A phenylalanine in a loop near the C-terminus was the most distinctive residue of the binding site on the target, a Regulator of ribonuclease activity B domain-containing protein from Pirellulaceae. It lay just beyond a strand with backbone available for pairing, flanked by a helix and by a sheet face rich in acidic and aromatic side chains. All structures and outcomes described here were predicted rather than measured, and real binding may differ.

The target sequence was: MFDPEAKAVTAQALKQIEADGSDLSKPIEMDFFVAVPSQEAGDQVADEARKIGFETSVEQDEESGEWTCYCTKTILATVDAVFDIEESLDDLADPFGGYSDGFGTFGNKDED

The starting design, a minibinder of 72 residues, was: MSRLQRRLIRRALRYAAYELARLFGLRPGSYRITVIINPDQSYIARVYIHIPGEPLRFAVVTLRPDGEARRR

Modelled complex:
């Protein structure tokens, strides 16, 4: 699911995070979204993601019934780091029928 | 903000982004979502929706503390 344009999209998102007041030279807590077809698939993704340093939570959206494995890590949010993580989680999820479909963050403006 | 509150806000915003994609007629798996949350008052979020081969789209969403999203 990662096309040549995806890195440019990541770069634009990081510029917006900085414009909103975050300091990209300091760590930022990032929540990466991994869509999964079931709780079992989500638990498998979570197990693998924890092995590579993520805090995980498998949640089901009440309205749609869709499952997500949230993979949380505090990182120096460079374009390469974010893109590489998304690609790694996508590869990690693939055997279980899951895929990385984005991320969310609060930035670090309020963190001191 | 507690970890629980952050989790509830993330779930609400991912859900709101999914609903926006559905209103645009997009199918699950055909797009990527990036959510940037400003934790100042009104929890203004920028939701980027990227469809391969198309210009990047985004919306600005205000999420109230109770999880209700408002589009500006």
């Amino acid at each position: 699911m990662f096309d040549p344009e995806a890195k440019a999209v990541t770069a634009q998102a990081l510029k917006q995070i900085e414009a909103d007041g975050s300091d990209l030279s300091k760590p930022i807590e990032m929540d990466f979204f991994v869509a999964v077809p079931s709780q079992e698939a989500g638990d498998q993704v979570a197990d693998e993601a924890r092995k590579i340093g993520f805090e995980t939570s498998v949640e089901q959206d009440e309205e749609s019934g869709e499952w997500t494995c949230y993979c949380t890590k505090t990182i120096l949010a460079t374009v390469d780091a974010v893109f590489d993580i998304e690609e790694s989680l996508d590869d990690l999820a693939d055997p279980f029928g899951g895929y990385s479909d984005g991320f969310g963050t609060f930035g670090n403006k309020d963190e001191d | 903000m507690s970890r629980l509150q952050r989790r509830l806000i993330r779930r609400a915003l991912r859900y709101a982004a999914y609903e926006l994609a559905r209103l645009f007629g997009l199918r699950p798996g055909s797009y990527r979502i990036t959510v940037i949350i400003n934790p100042d008052q009104s929890y203004i979020a920028r939701v980027y929706i990227h469809i391969p081969g198309e210009p990047l789209r985004f919306a600005v969403v205000t999420l109230r503390p109770d999880g209700e999203a408002r589009r500006r």

The binder's first strand paired through Ile33, Val35 and Ile37 with the backbone of target Asp101, Phe103 and Thr105. Its helix laid several arginines across the acidic sheet, while its Met1, Arg6, Ile9, Arg10 and Ile37 gathered around the target's loop phenylalanine, Phe106. Each mutant was compared with the parent sequence, meaning the best design up to that point.

The double mutant I33L, S42P was far superior to the starting design by the score and became the parent sequence. Binder Leu33 kept the backbone hydrogen bonds to target Asp101 and Phe103, and Pro42 rested against target Phe106, where serine had made no lasting contact. Proline may have stiffened its loop while offering the ring a nonpolar surface, although neither mutation was tested alone.

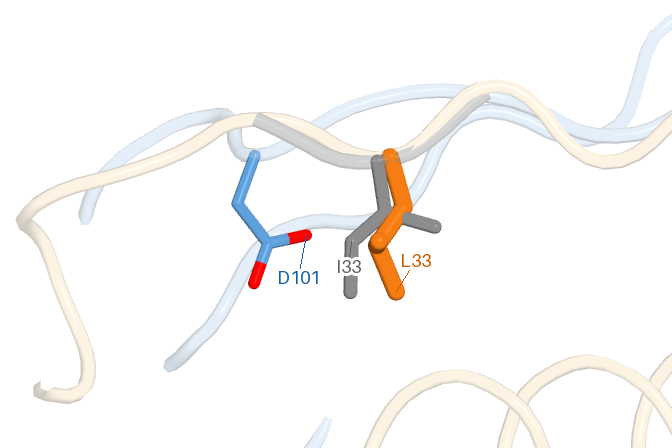
I33L beside target Asp101, with the old side chain in gray, the new one in orange and the target in blue. In every panel, a dashed line is a polar contact in that particular model; the text goes by what most predictions agree on, which may be fewer bonds.

R3E, early in the binder helix, left the score essentially unchanged and was not retained. Salt bridges to target Glu29 and Glu55 gave way to a like-charge approach to Glu29, suggesting that these ion pairs contributed little.

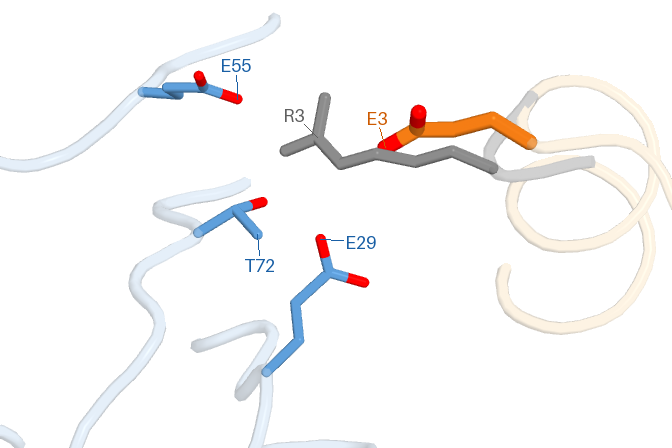
R3E with target Glu29, Glu55 and Thr72.

The loop mutant P39I was far inferior by the score. Binder Pro39 had lain against target Lys109 and Asp110, but with isoleucine the binder could not be placed reliably. A β-branched residue may have distorted the turn after the pairing strand.

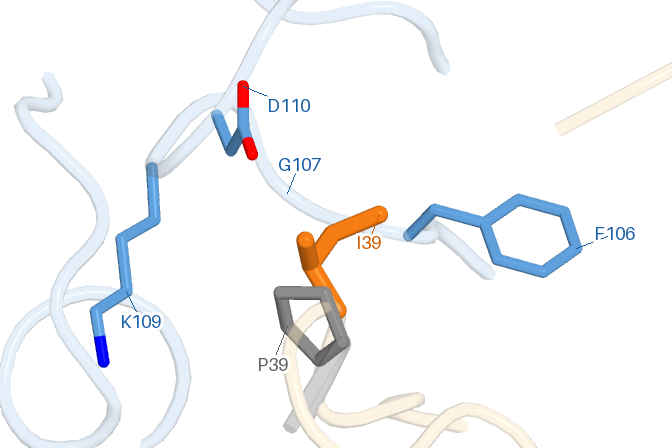
P39I near target Phe106, Lys109 and Asp110.

Combining R6W and R10H in the helix gave a far inferior score. Both binder arginines had touched target Phe106, with Arg6 forming a salt bridge to target Glu111 and Arg10 to target Glu29 and Asp31. No dependable complex was predicted for the mutant. Losing two positive charges over an acidic surface was a plausible cause, as was the shape of the new rings.

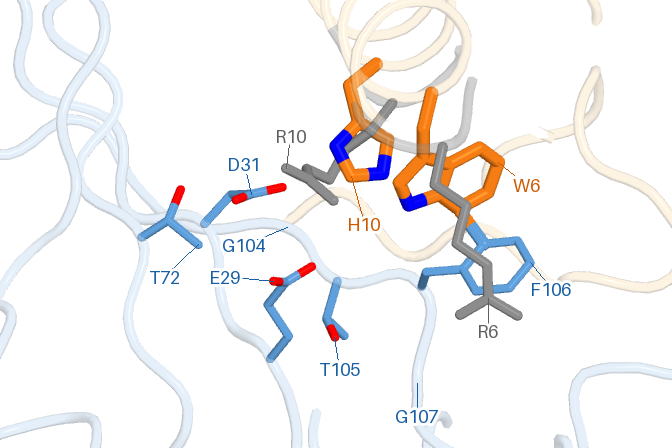
R6W and R10H with target Glu29, Asp31 and Phe106.

V35W, in the middle of the pairing strand, scored as far inferior to the parent sequence. Valine had contacted target Phe33 and hydrogen-bonded to the backbone of Phe103 and Thr105. Tryptophan added packing against target Phe103 and Gly104, but the Thr105 bond and several salt bridges from the binder helix disappeared. The indole was probably too bulky for this space.

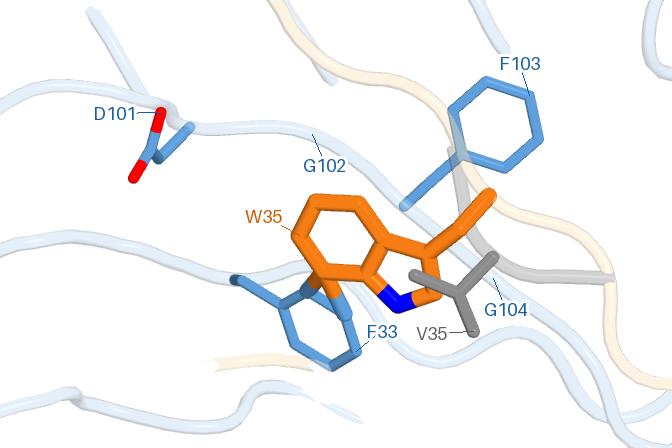
V35W among target Phe33, Phe103 and Gly104.

By the score, P42D was far inferior. Aspartate in this binder loop made no persistent contact where proline had met target Phe106, and the binder helix lost salt bridges to target Glu29 and Glu55. A looser loop, or added negative charge near an acidic target, could have been responsible.

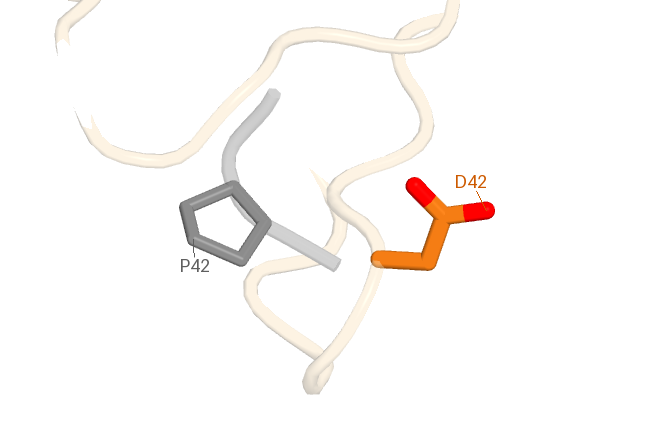
P42D, with the old binder laid onto the new pose and no target residue close enough to draw.

H50Y, on the second strand, was level with the parent sequence by the score and was not carried forward. Like histidine, tyrosine lay against target Glu5 and Val9, and it also reached Ala6 and hydrogen-bonded to Asp3. The start of the target helix thus accommodated a larger ring without evident benefit.

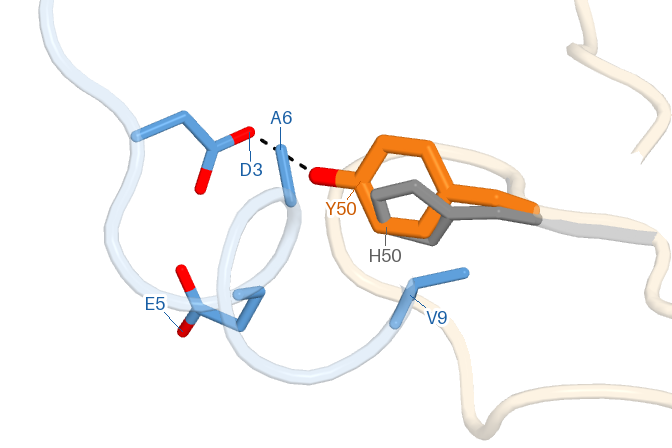
H50Y with target Asp3, Glu5, Ala6 and Val9.

The pair V35L, P39E made no appreciable difference to the score, and the parent sequence stood. Binder Leu35 preserved valine's backbone bonds and its contact with target Phe33. Binder Glu39 gave up proline's packing and sat near the like-charged target Asp110, so proline was apparently not essential there. Binder Pro42 also lost touch with target Phe106, hinting that this contact alone did not explain the P42D result.

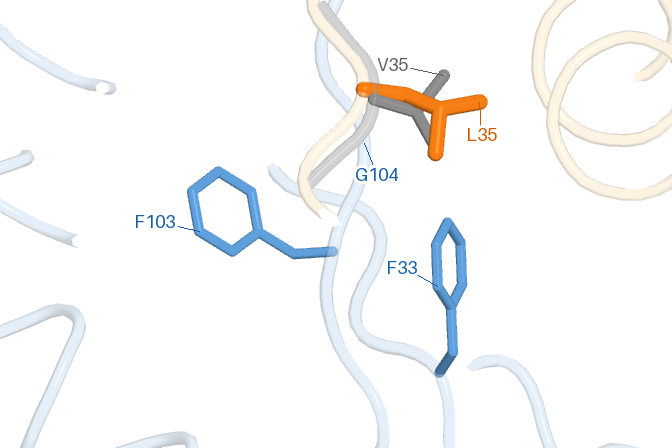
V35L beside target Phe33, Phe103 and Gly104.

A mutant carrying R14I and L33Y was far inferior by the score. In the binder helix, Ile14 touched target Phe33 and Tyr70 but lacked arginine's salt bridge to Asp101 and hydrogen bonds to Thr68 and Tyr70. Binder Tyr33 kept the strand pairing and pressed against target Phe33 and Asp101. Crowding by tyrosine or a poor fit of β-branched isoleucine may have been at fault, but the two could not be separated.

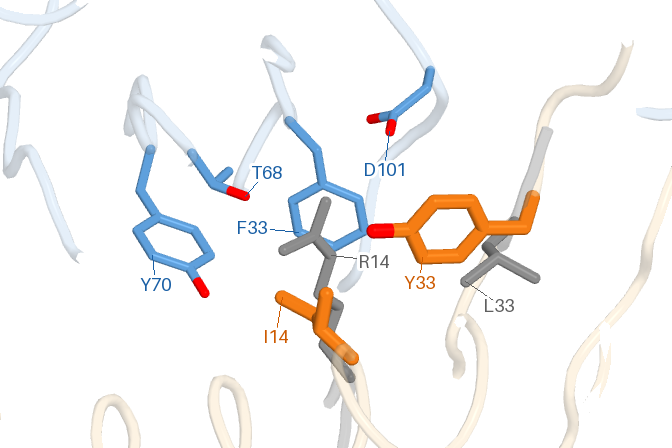
R14I and L33Y with target Phe33, Thr68, Tyr70 and Asp101.

The charge reversal R32E scored about the same as the parent sequence and was set aside. This binder strand position still touched target Asp101, although its salt bridge to target Glu86 became a like-charge pairing. Solvent may have screened these charges enough for their sign to matter little.

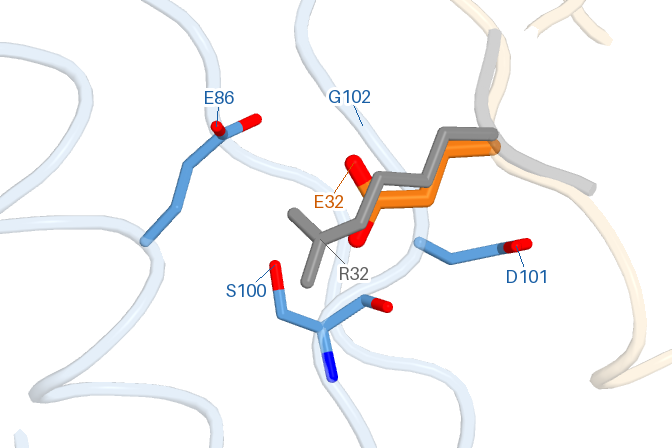
R32E near target Glu86, Ser100 and Asp101.

R14A was superior by the score and entered the parent sequence. Alanine kept only the contact with target Phe33, giving up the polar bonds to Thr68, Tyr70 and Asp101, so the contacts did not explain the gain. Its small size and helical preference may have let the binder helix settle more comfortably. Loss of arginine was therefore unlikely, by itself, to account for the R14I, L33Y result.

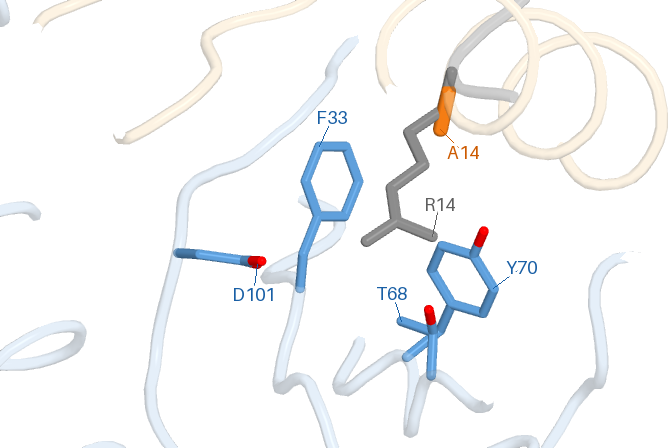
R14A with target Phe33, Thr68, Tyr70 and Asp101.

With R46P, the score was far inferior. Arginine on the binder's second strand had lain along target Gln16 and formed a salt bridge with Asp20, whereas the mutant yielded no trustworthy arrangement of the two chains. Proline lacks an amide hydrogen and probably disrupted the binder's own sheet as well as removing these contacts.

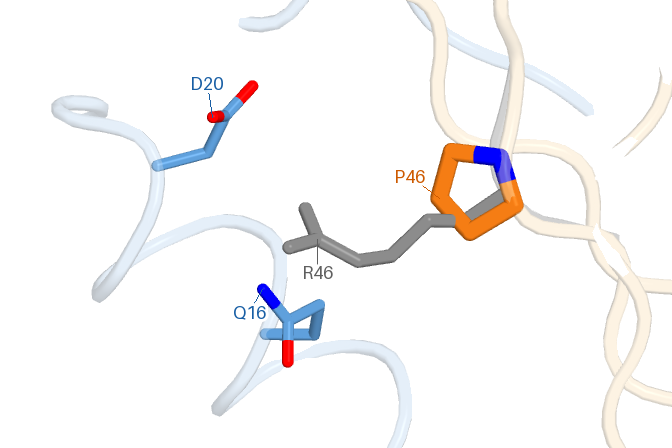
R46P opposite target Gln16 and Asp20.

The helix mutation L13R proved superior by the score and was carried forward. Leucine had made no consistent contact, but arginine lay against target Phe33 and Thr68, hydrogen-bonded to Thr68 and formed a salt bridge with Asp101. Binder Arg14 had once made these same contacts. An aliphatic stem with a charged tip suited this aromatic and acidic patch, and position 13 presumably offered a better approach to it.

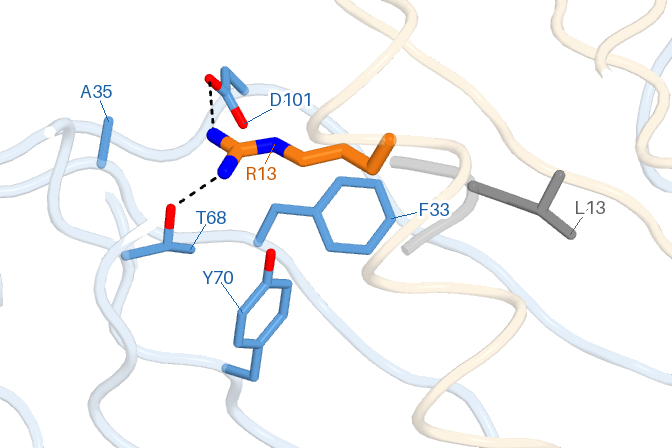
L13R with target Phe33, Thr68 and Asp101, the old binder laid onto the new pose.

Together, R10M and N38Y were inferior by the score. Binder Met10 touched target Glu59 and Tyr70 but could not reproduce arginine's salt bridges to Asp31 and Glu59 or its hydrogen bond to Thr72. Binder Tyr38 kept asparagine's loop contact with target Asp20 and added a hydrogen bond. The lost charge seemed the likelier cause, though neither mutation was isolated.

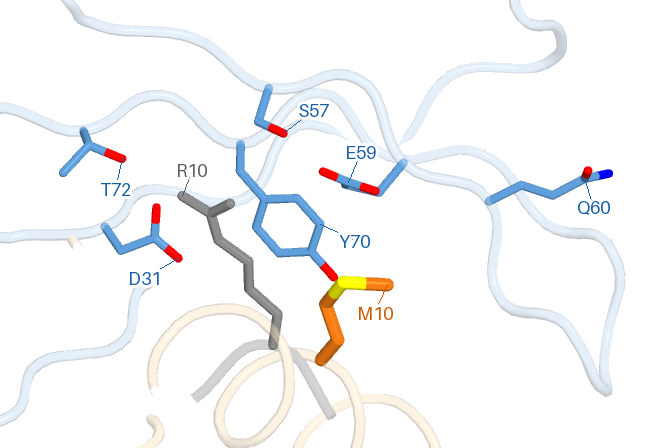
R10M among target Asp31, Glu59, Tyr70 and Thr72.

Q5Y was comparable to the parent sequence by the score and was not kept. Tyrosine in the binder helix retained glutamine's contact with target Phe106 and hydrogen-bonded to Asp110. Binder Met1 meanwhile lost its contacts with target Glu29 and Phe106, which may have offset any gain.

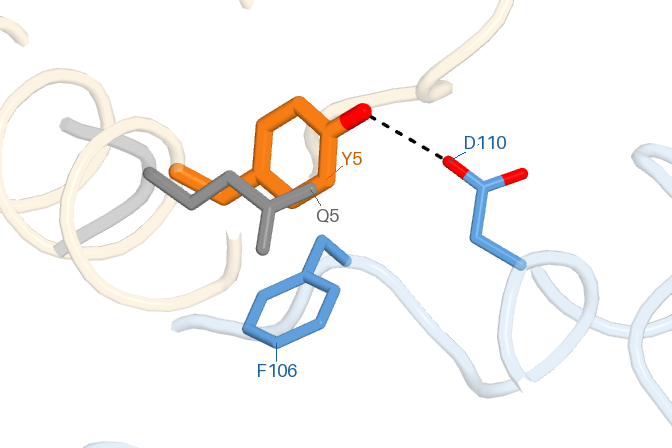
Q5Y beside target Phe106 and Asp110.

On the second strand, Y48L with H50P gave an inferior score. Binder Leu48 exchanged a hydrogen bond to target Gln16 for packing against Val9, Gln12 and Ala13. Binder Pro50 only grazed target Val9, whereas histidine had covered Glu5 and Val9 and bonded to Asp3. Proline may have loosened the strand's hold on the target helix, but a cost from leucine could not be excluded.

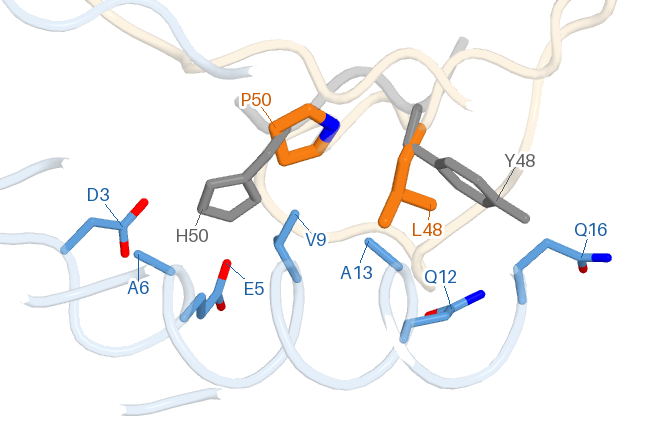
Y48L and H50P along target Asp3, Glu5, Val9, Gln12, Ala13 and Gln16.

The S30D, F58I mutant was superior by the score and replaced the parent sequence. Binder Asp30, like the loop serine before it, only brushed target Met1, and Ile58 on the third strand just reached target Gln12, where phenylalanine had made no regular contact. Elsewhere, binder Pro28 settled against target Ala35 and Tyr99 as binder Gly29 lost its backbone bond to Tyr99. The mutated residues' own contacts did not explain the gain, which may have reflected a rearranged loop.

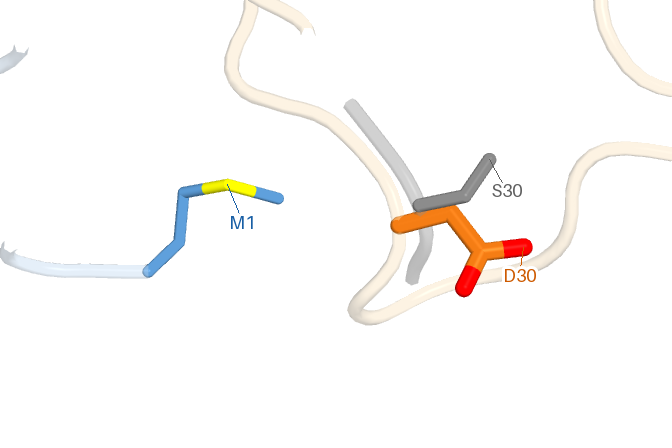
S30D near target Met1.

This mutant ranked highest in the series. It carried L13R, R14A, S30D, I33L, S42P and F58I, was far superior to the starting design by the score, and had a confidently predicted interface.

Its sequence was: MSRLQRRLIRRARAYAAYELARLFGLRPGDYRLTVIINPDQPYIARVYIHIPGEPLRIAVVTLRPDGEARRR

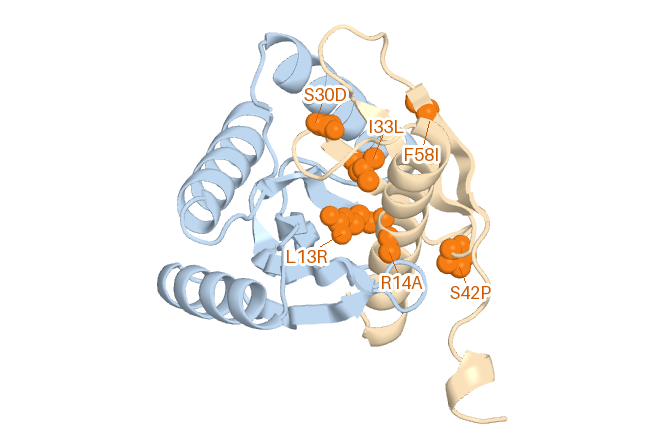
The whole final complex, with the target in pale blue, the binder in pale orange and the side chains that differ from the start as orange spheres.

Overall, the predictions favored a binder that extended the target's sheet, with positions 33, 35 and 37 paired to target Asp101, Phe103 and Thr105 and bearing aliphatic side chains of moderate size. On the binder helix, they favored arginine at 13 directed toward target Asp101, a small residue at 14, and probably arginine at 10 facing target Asp31 and Glu59. Target Phe106 was enclosed by largely nonpolar binder residues, including Leu8, Ile9, Ile37, Pro39 and Pro42, while binder Ile36, Arg46, Tyr48 and a ring at 50 covered the target helix. Binder Asp30 and Ile58 were supported only as a pair.

Charge at binder positions 3 and 32 mattered little, and extra hydrogen bonds from tyrosine at 5 or 50 brought no predicted advantage. The changes the predictions most clearly disfavored were tryptophan at 35, isoleucine at 39, aspartate at 42 and proline at 46 within the second strand, along with the combinations R6W with R10H and R14I with L33Y.